Scientist: An isoleucine on one of the target's helices stands out, with both antibody chains gathered around it. The target is a PH domain-containing protein from Mucilaginibacter, possibly just one domain of it.

Its sequence is: MAITAKRIPLVLKYFGESASEGAYTKIITEDNKHEYEELLHYLQSDEIPLIVCRLNTGDWTLLTTHRVLSMNSEGLRIMNHAELTYCDVDRKWEIANRARSLADFSKIVLRDVNNKTFTLTIEKGYPMGGFLNALSFIQGLFPKEK

The starting antibody Fv is: VH: QVQLQESGAEVMKPGASVKISCKATGYKFTSYKIEWMKQRPGGGLEYIGEIRPLTGLVYYNEKFKGKATFTADTSSNTAYMQLSSLTSEDSAVYYCAREDLLSDYWGQGTTLTVSS VL: DIELTQSPATLSVTPGDSVSLSCRASQSVDDYLHWYQQKSHEPPRLLIKYAKYLLSGIPSRFSGSGSGTDFTLSINSVETEDFGMYFCGQRFNQPFTFGGGTKLEIK

Backbone model:
């Protein structure tokens, strides 16, 4: 199941639009998508990329109409929107790493319908908050029957 | 500085509905979720669920689905919980709360008494 | 739902005693276990998050340990302000759940 075209603007609104972009976190547009061709090769033909956080070539997160894709040293992790049951700040990680405020947060934990979890690393500050807000909205779009 | 102020105690008849408010001050209301808890006489605590005020995303403990309804008004920085079809089992103290990283904030509690 | 069992139900002590309160989960909650204190006529107050992280302003005589299913809250040299109810709560899975509580009372 996918986010419909009419809902894409709402996802971007909850992200915070340009106000939540950063050095590494961008809304993907026709003008900039060529910068992310290596990431976009993971996508299905009808899948539209929406927001990317690329910290480096091996550490990135891509939000699309269908799923969240996350690459790091552990490999590619994927969360289909229809399977997302929980998303929040990874507070356990943040406490263990001595974060003191929202401005320091960079970790989002995701949980699926099978209670499997993984953690995203997002550029701290407005990009992190925006990414979490977008995911919160998406989670609400796809009720789970489990 | 952060404060959650709940509405006052309520005495209600069975079958009625009640709406408890939780007014937030001292922080950006839309940046944190609001959780709701029930505490019956004898001390037992139950998590009812939560709301994210910015997006309206709710989670309800299955035990309270159909009983509790959460809303939030971002213009007044107030979260609400409505309890419907009241019975004596709904008599309890109800708390709203906001968790932070190394602190938490609880409202003072709203005592609900349901009696005929 | 994950059930939390606290023991003992009541613990009667003299100020200066050191005590341990137990919380056992029906399944693993990893480290996602919090400890709360509640005094009469007050809301609960979070003491410890994620088994061992002491919240701001909580005295260092409080400490927590454990992971998985067995957790302990320790109070080294109980002070008179420590008497009241203590709850554990798990944040591993929704619905979040609480233990039944341990009452710490003066002997």
């Amino acid at each position: 199941m996918a986010i419909t075209a009419k809902r894409i603007p709402l996802v971007l609104k909850y992200f915070g639009e340009s106000a939540s972009e950063g050095a590494y976190t961008k809304i993907i547009t026709e003008d900039n998508k060529h910068e992310y061709e290596e990431l976009l090769h993971y996508l299905q033909s009808d899948e539209i990329p929406l927001i990317v956080c690329r910290l480096n070539t091996g550490d990135w997160t891509l939000l699309t109409t269908h799923r969240v894709l996350s690459m790091n040293s552990e490999g590619l992790r994927i969360m289909n929107h229809a399977e997302l049951t929980y998303c929040d700040v990874d507070r356990k990680w943040e406490i263990a790493n001595r974060a003191r405020s929202l401005a320091d947060f960079s970790k989002i934990v995701l949980r699926d319908v099978n209670n499997k979890t993984f953690t995203l690393t997002i550029e701290k500050g407005y990009p992190m908050g925006g990414f979490l807000n977008a995911l919160s909205f998406i989670q609400g779009l796809f009720p789970k029957e489990k | 500085q952060v404060q959650l102020q709940e509405s006052g105690a309520e005495v209600m008849k069975p079958g009625a509905s009640v709406k408890i408010s939780c007014k937030a001050t001292g922080y950006k209301f839309t940046s944190y979720k609001i959780e709701w808890m029930k505490q019956r006489p004898g001390g037992g605590l139950e998590y009812i669920g939560e709301i994210r005020p910015l997006t309206g995303l709710v989670y309800y403990n299955e035990k309270f689905k159909g009983k509790a309804t959460f809303t939030a008004d971002t213009s007044s920085n107030t979260a609400y919980m409505q309890l419907s079809s009241l019975t004596s089992e709904d008599s309890a103290v109800y708390y709203c709360a906001r968790e932070d990283l190394l602190s938490d904030y609880w409202g003072q509690g709203t005592t609900l008494t349901v009696s005929s | 739902d994950i059930e939390l069992t606290q023991s003992p139900a009541t613990l009667s002590v003299t100020p200066g005693d050191s005590v341990s309160l137990s919380c056992r989960a029906s399944q693993s909650v990893d480290d996602y276990l919090h400890w709360y204190q509640q005094k009469s006529h007050e809301p609960p107050r979070l003491l410890i998050k994620y088994a061992k992280y002491l919240l701001s302003g909580i005295p260092s005589r409080f400490s927590g340990s454990g992971s998985g299913t067995d957790f302990t809250l320790s109070i080294n040299s109980v002070e008179t302000e420590d008497f009241g109810m203590y709850f554990c709560g798990q944040r591993f899975n929704q619905p979040f759940t609480f233990g039944g509580g341990t009452k710490l009372e003066i002997k």

How do they meet?

Colleague: That isoleucine is I95, which lies against CDR-H3 and CDR-L2. Elsewhere, the target's D88 forms salt bridges with HC K33 and HC R52. HC and LC mark the binder's heavy and light chains, unprefixed residues are the target's, and numbering runs sequentially along each chain. All structures and binding outcomes here are computational estimates, with no measurement behind them. Each step makes a replacement in the incumbent, the best design so far.

Scientist: What does HC L54T do in CDR-H2?

Colleague: It ranks lower than the start. The leucine rests against Y14 and N133, while the threonine variant has no reliably modelled placement. A shorter, more polar side chain probably covers that patch less well.

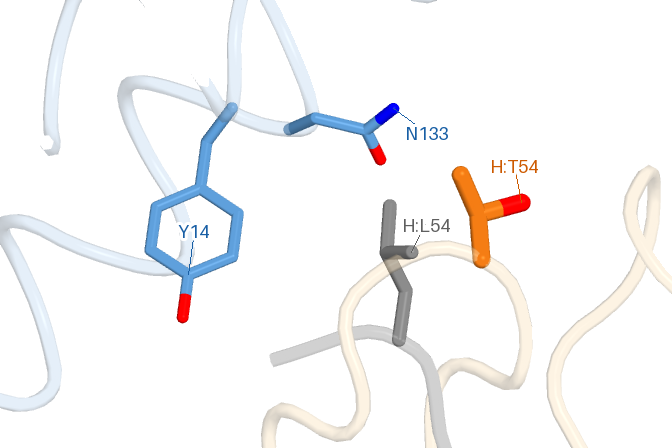
HC L54T beside Y14 and N133, with the old side chain gray, the new one orange and target residues blue. These views use one predicted model apiece and draw its polar contacts as dashes; some don't hold up in repeat predictions, and the text doesn't count them.

Scientist: And LC Y53F, in CDR-L2?

Colleague: That also ranks lower, so the start remains the incumbent. The tyrosine leans on I95. Phenylalanine lacks only the hydroxyl, which suggests that group matters, but the variant's pose is too uncertain to show why.

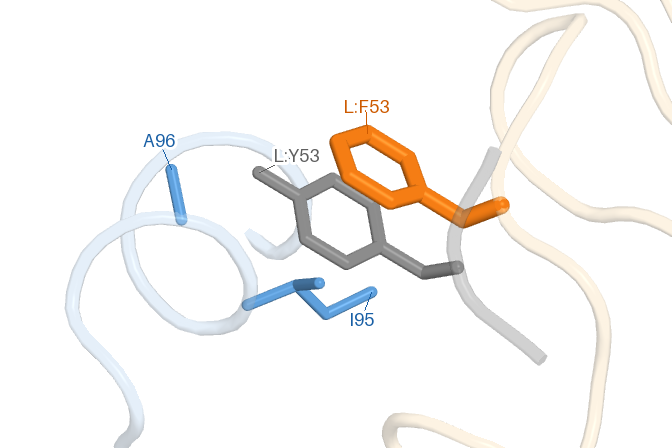
LC Y53F with the target's I95 and A96.

Scientist: What about LC F92K, in CDR-L3?

Colleague: It ranks far higher and becomes the incumbent. Both residues hydrogen-bond to R111 through their own backbone, so the contacts don't explain the gain. Lysine may simply suit an exposed position better than a greasy ring does.

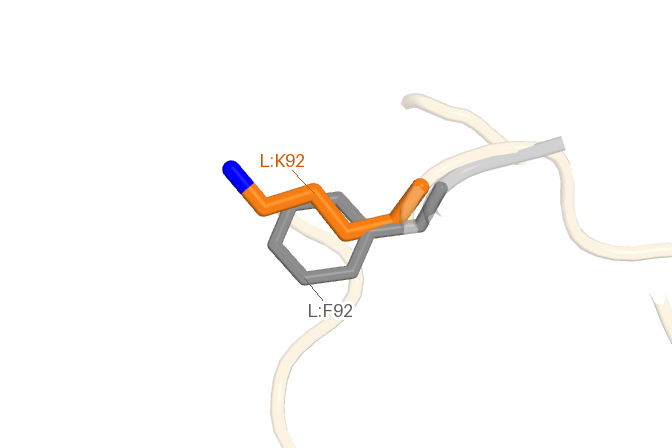
LC F92K, with no target residue near enough to be drawn.

Scientist: Next door, how does LC N93L fare?

Colleague: The design ranks higher again, and the leucine is kept alongside the lysine. Asparagine only grazes R111 and N115, whereas leucine settles against them. Even polar residues have carbon-rich stems, which plausibly offer it a surface to rest on.

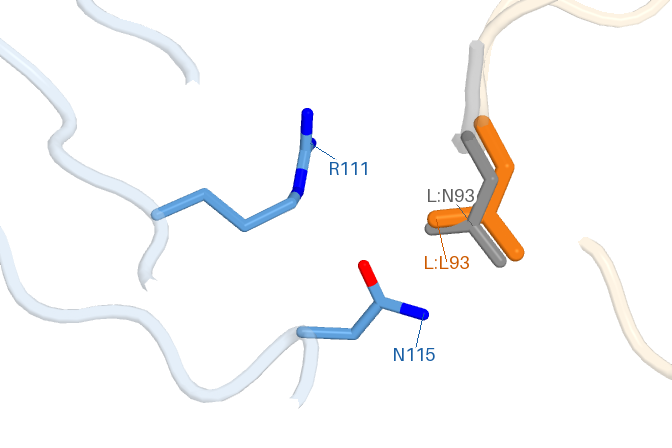
LC N93L with the target's R111 and N115.

Scientist: What happens with HC K33Y, in CDR-H1?

Colleague: It ranks far lower. The lysine forms a salt bridge with D88, despite lying near the like-charged R91. Tyrosine gives no dependable pose, and it cannot supply that charge. The attraction to D88 seems to outweigh any repulsion from R91.

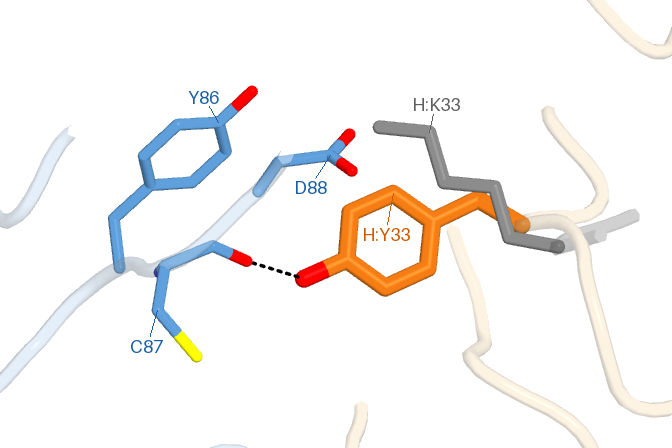
HC K33Y with the target's Y86, C87 and D88.

Scientist: Back in CDR-H2, what about HC T55Y?

Colleague: This step ranks far lower too. Threonine nestles among Y14, S136 and F137 and hydrogen-bonds to S136. The variant cannot be placed with confidence, but a large ring may well be too much for that space.

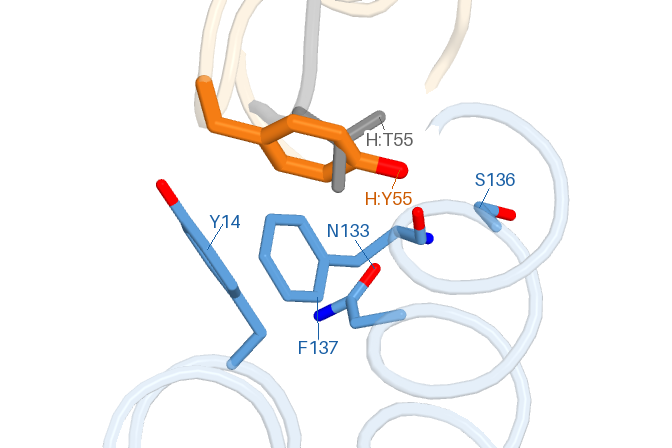
HC T55Y with the target's Y14, N133, S136 and F137.

Scientist: And HC T55L at the same position?

Colleague: Again it ranks far lower, with no trustworthy pose. Leucine is bulkier than threonine and cannot make its hydrogen bond to S136. Either difference could be responsible.

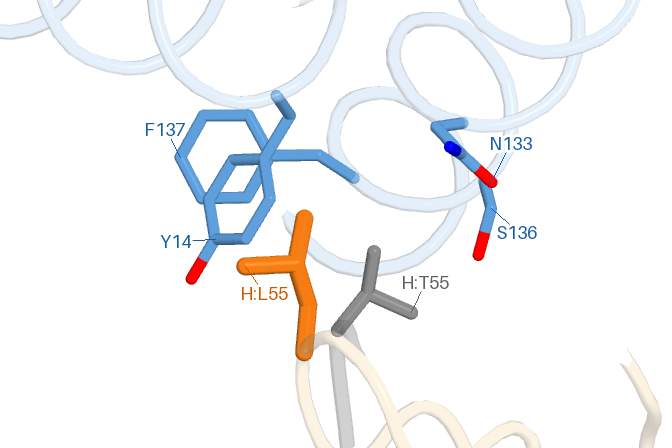
HC T55L laid onto the earlier design's pose, with the target's Y14, N133, S136 and F137.

Scientist: How about HC T55V?

Colleague: Valine ranks higher and is carried forward. It still touches Y14, S136 and F137, although the hydrogen bond goes, as does a contact between HC E99 and R91. Valine shares threonine's size and its branch at the beta carbon. Taken with tyrosine and leucine, this suggests that compact shape matters more here than the hydroxyl.

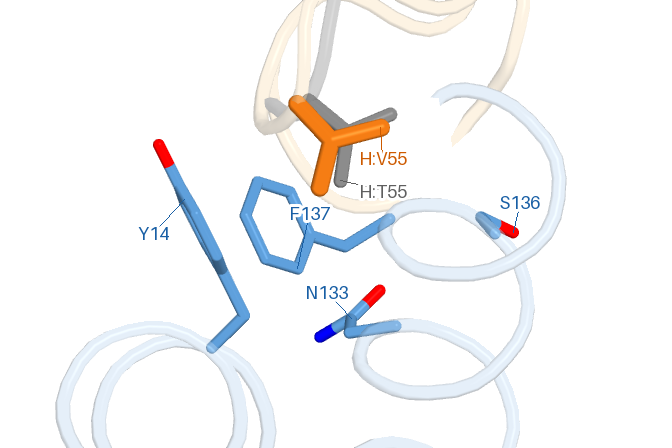
HC T55V with the target's Y14, N133, S136 and F137.

Scientist: What does HC Y32H change in CDR-H1?

Colleague: It ranks about level, so the incumbent keeps its tyrosine. Either ring lies against the target's L102. LC Y53 also picks up a contact with A96, without evident benefit.

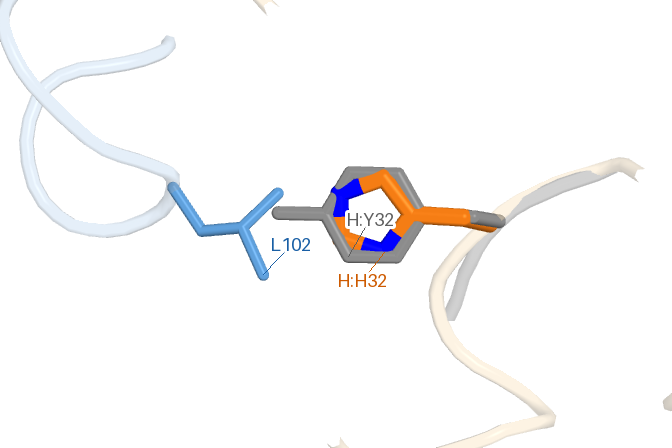
HC Y32H with the target's L102.

Scientist: And its neighbor, HC S31D?

Colleague: The ranking hardly moves, and serine stays. Aspartate makes fuller contact with the target's L102, which serine only brushes, but a carboxylate presumably gains little from a hydrocarbon partner.

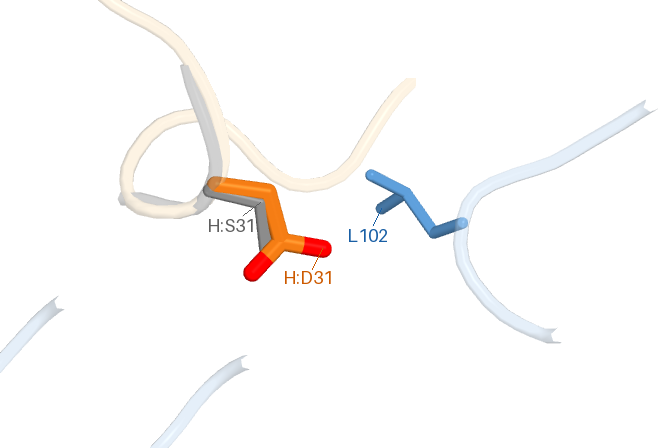
HC S31D with the target's L102.

Scientist: Moving to CDR-H3, what comes of HC L102Y?

Colleague: That ranks higher and gives a new incumbent. Leucine touches I95. Tyrosine keeps that contact, extends to A99 and hydrogen-bonds to its backbone. The likely advantage is a side chain that both covers the hydrophobic surface and reaches a polar partner just past the helix.

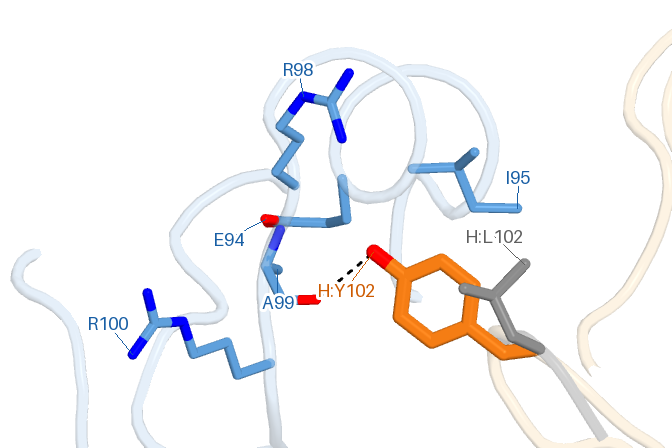
HC L102Y with the target's E94, I95, R98, A99 and R100.

Scientist: Returning to CDR-H1, what about HC S31M?

Colleague: It ranks about the same and is not kept. Where serine skims the target's L102, methionine lies against it and reaches Y126 and G129. HC K28 also gains a salt bridge to E17 and a hydrogen bond to S18, and HC T30 hydrogen-bonds to E17. The contacts don't explain the flat result, and a broader interface need not improve predicted binding.

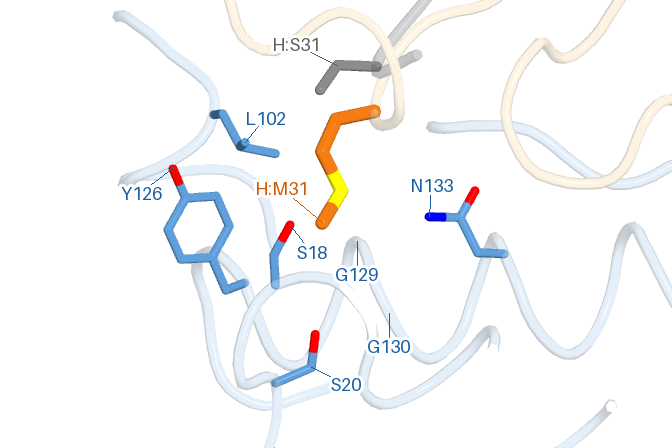
HC S31M with target residues including S18, L102, Y126 and G129.

Scientist: How does HC L101Y do in CDR-H3?

Colleague: It ranks far lower. Leucine sits among R91, E94, I95, A99 and F105. Tyrosine loses E94, keeps the others and adds a hydrogen bond to the backbone of A99. This more enclosed spot probably fits leucine's shape, and the new bond apparently cannot make up for a poorer fit.

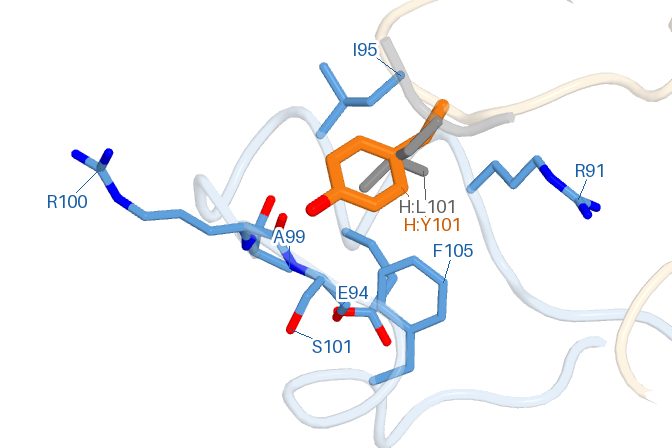
HC L101Y with target residues including R91, E94, I95, A99 and F105.

Scientist: Beside it, what about HC Y102D?

Colleague: Aspartate ranks lower, so tyrosine stays. The packing against I95 and A99 and the backbone hydrogen bond vanish, with no lasting contact in their place. HC L101 also loses touch with I95. A short, charged side chain seems ill suited to this hydrophobic patch.

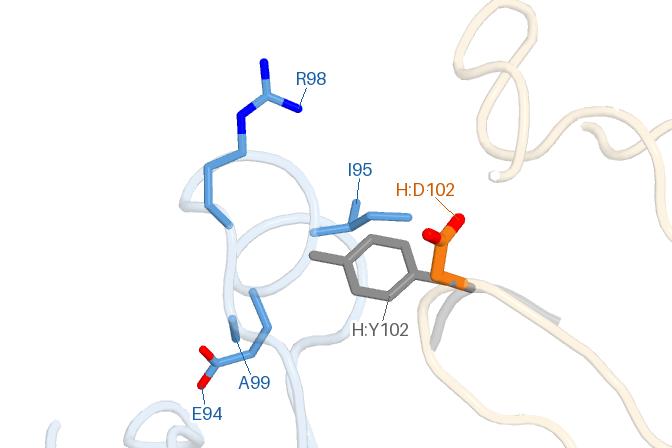
HC Y102D with the target's E94, I95, R98 and A99.

Scientist: And LC Y32W, in CDR-L1?

Colleague: The variant ranks lower than the incumbent. Both rings rest against the target's K92, so the contacts offer no clear reason. The extra bulk or the missing hydroxyl could be the cost.

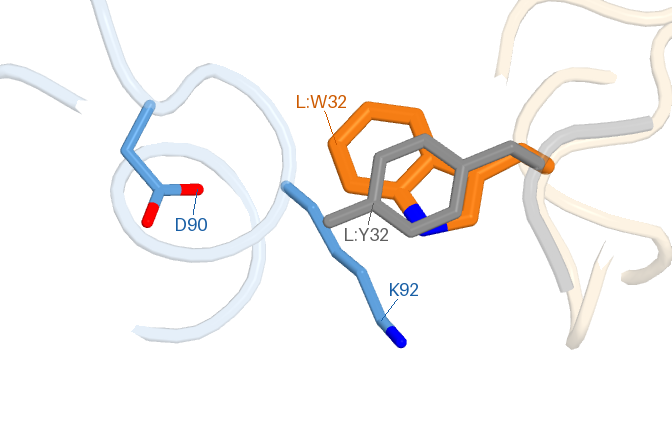
LC Y32W with the target's D90 and K92.

Scientist: Which design comes out best overall?

Colleague: The one carrying HC T55V + HC L102Y + LC F92K + LC N93L. It ranks far higher than the start, and its interface is confidently predicted, with HC E99 again touching R91.

Its sequence is: VH: QVQLQESGAEVMKPGASVKISCKATGYKFTSYKIEWMKQRPGGGLEYIGEIRPLVGLVYYNEKFKGKATFTADTSSNTAYMQLSSLTSEDSAVYYCAREDLYSDYWGQGTTLTVSS VL: DIELTQSPATLSVTPGDSVSLSCRASQSVDDYLHWYQQKSHEPPRLLIKYAKYLLSGIPSRFSGSGSGTDFTLSINSVETEDFGMYFCGQRKLQPFTFGGGTKLEIK

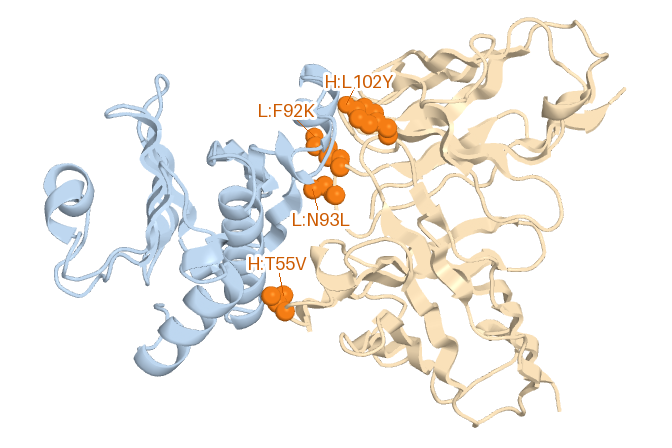
The whole final complex, with the target pale blue, the binder pale orange and side chains that differ from the start as orange spheres.

Scientist: So what does this target want from a binder?

Colleague: Around I95, the predictions favor leucine at HC 101, a tyrosine at HC 102 that reaches the backbone of A99, and tyrosine at LC 53. At D88 they favor positive charge from HC K33. Against Y14 and its neighbors, they favor leucine at HC 54 and a small, beta-branched residue at HC 55, with valine the best tried. In CDR-L3, leucine at LC 93 covers R111 and N115, and lysine is preferred to phenylalanine at LC 92 for reasons that remain unclear.

The modelled interface also includes HC R52 paired with D88, LC D31 paired with the target's K92, and LC Y50 against I95, though no step tests them. Extra contacts from HC 31 bring no clear gain. The predictions argue against giving up the charge at HC 33, adding bulk at HC 55, HC 101 or LC 32, removing the hydroxyl at LC 53, and putting short polar or acidic side chains at HC 54 or HC 102.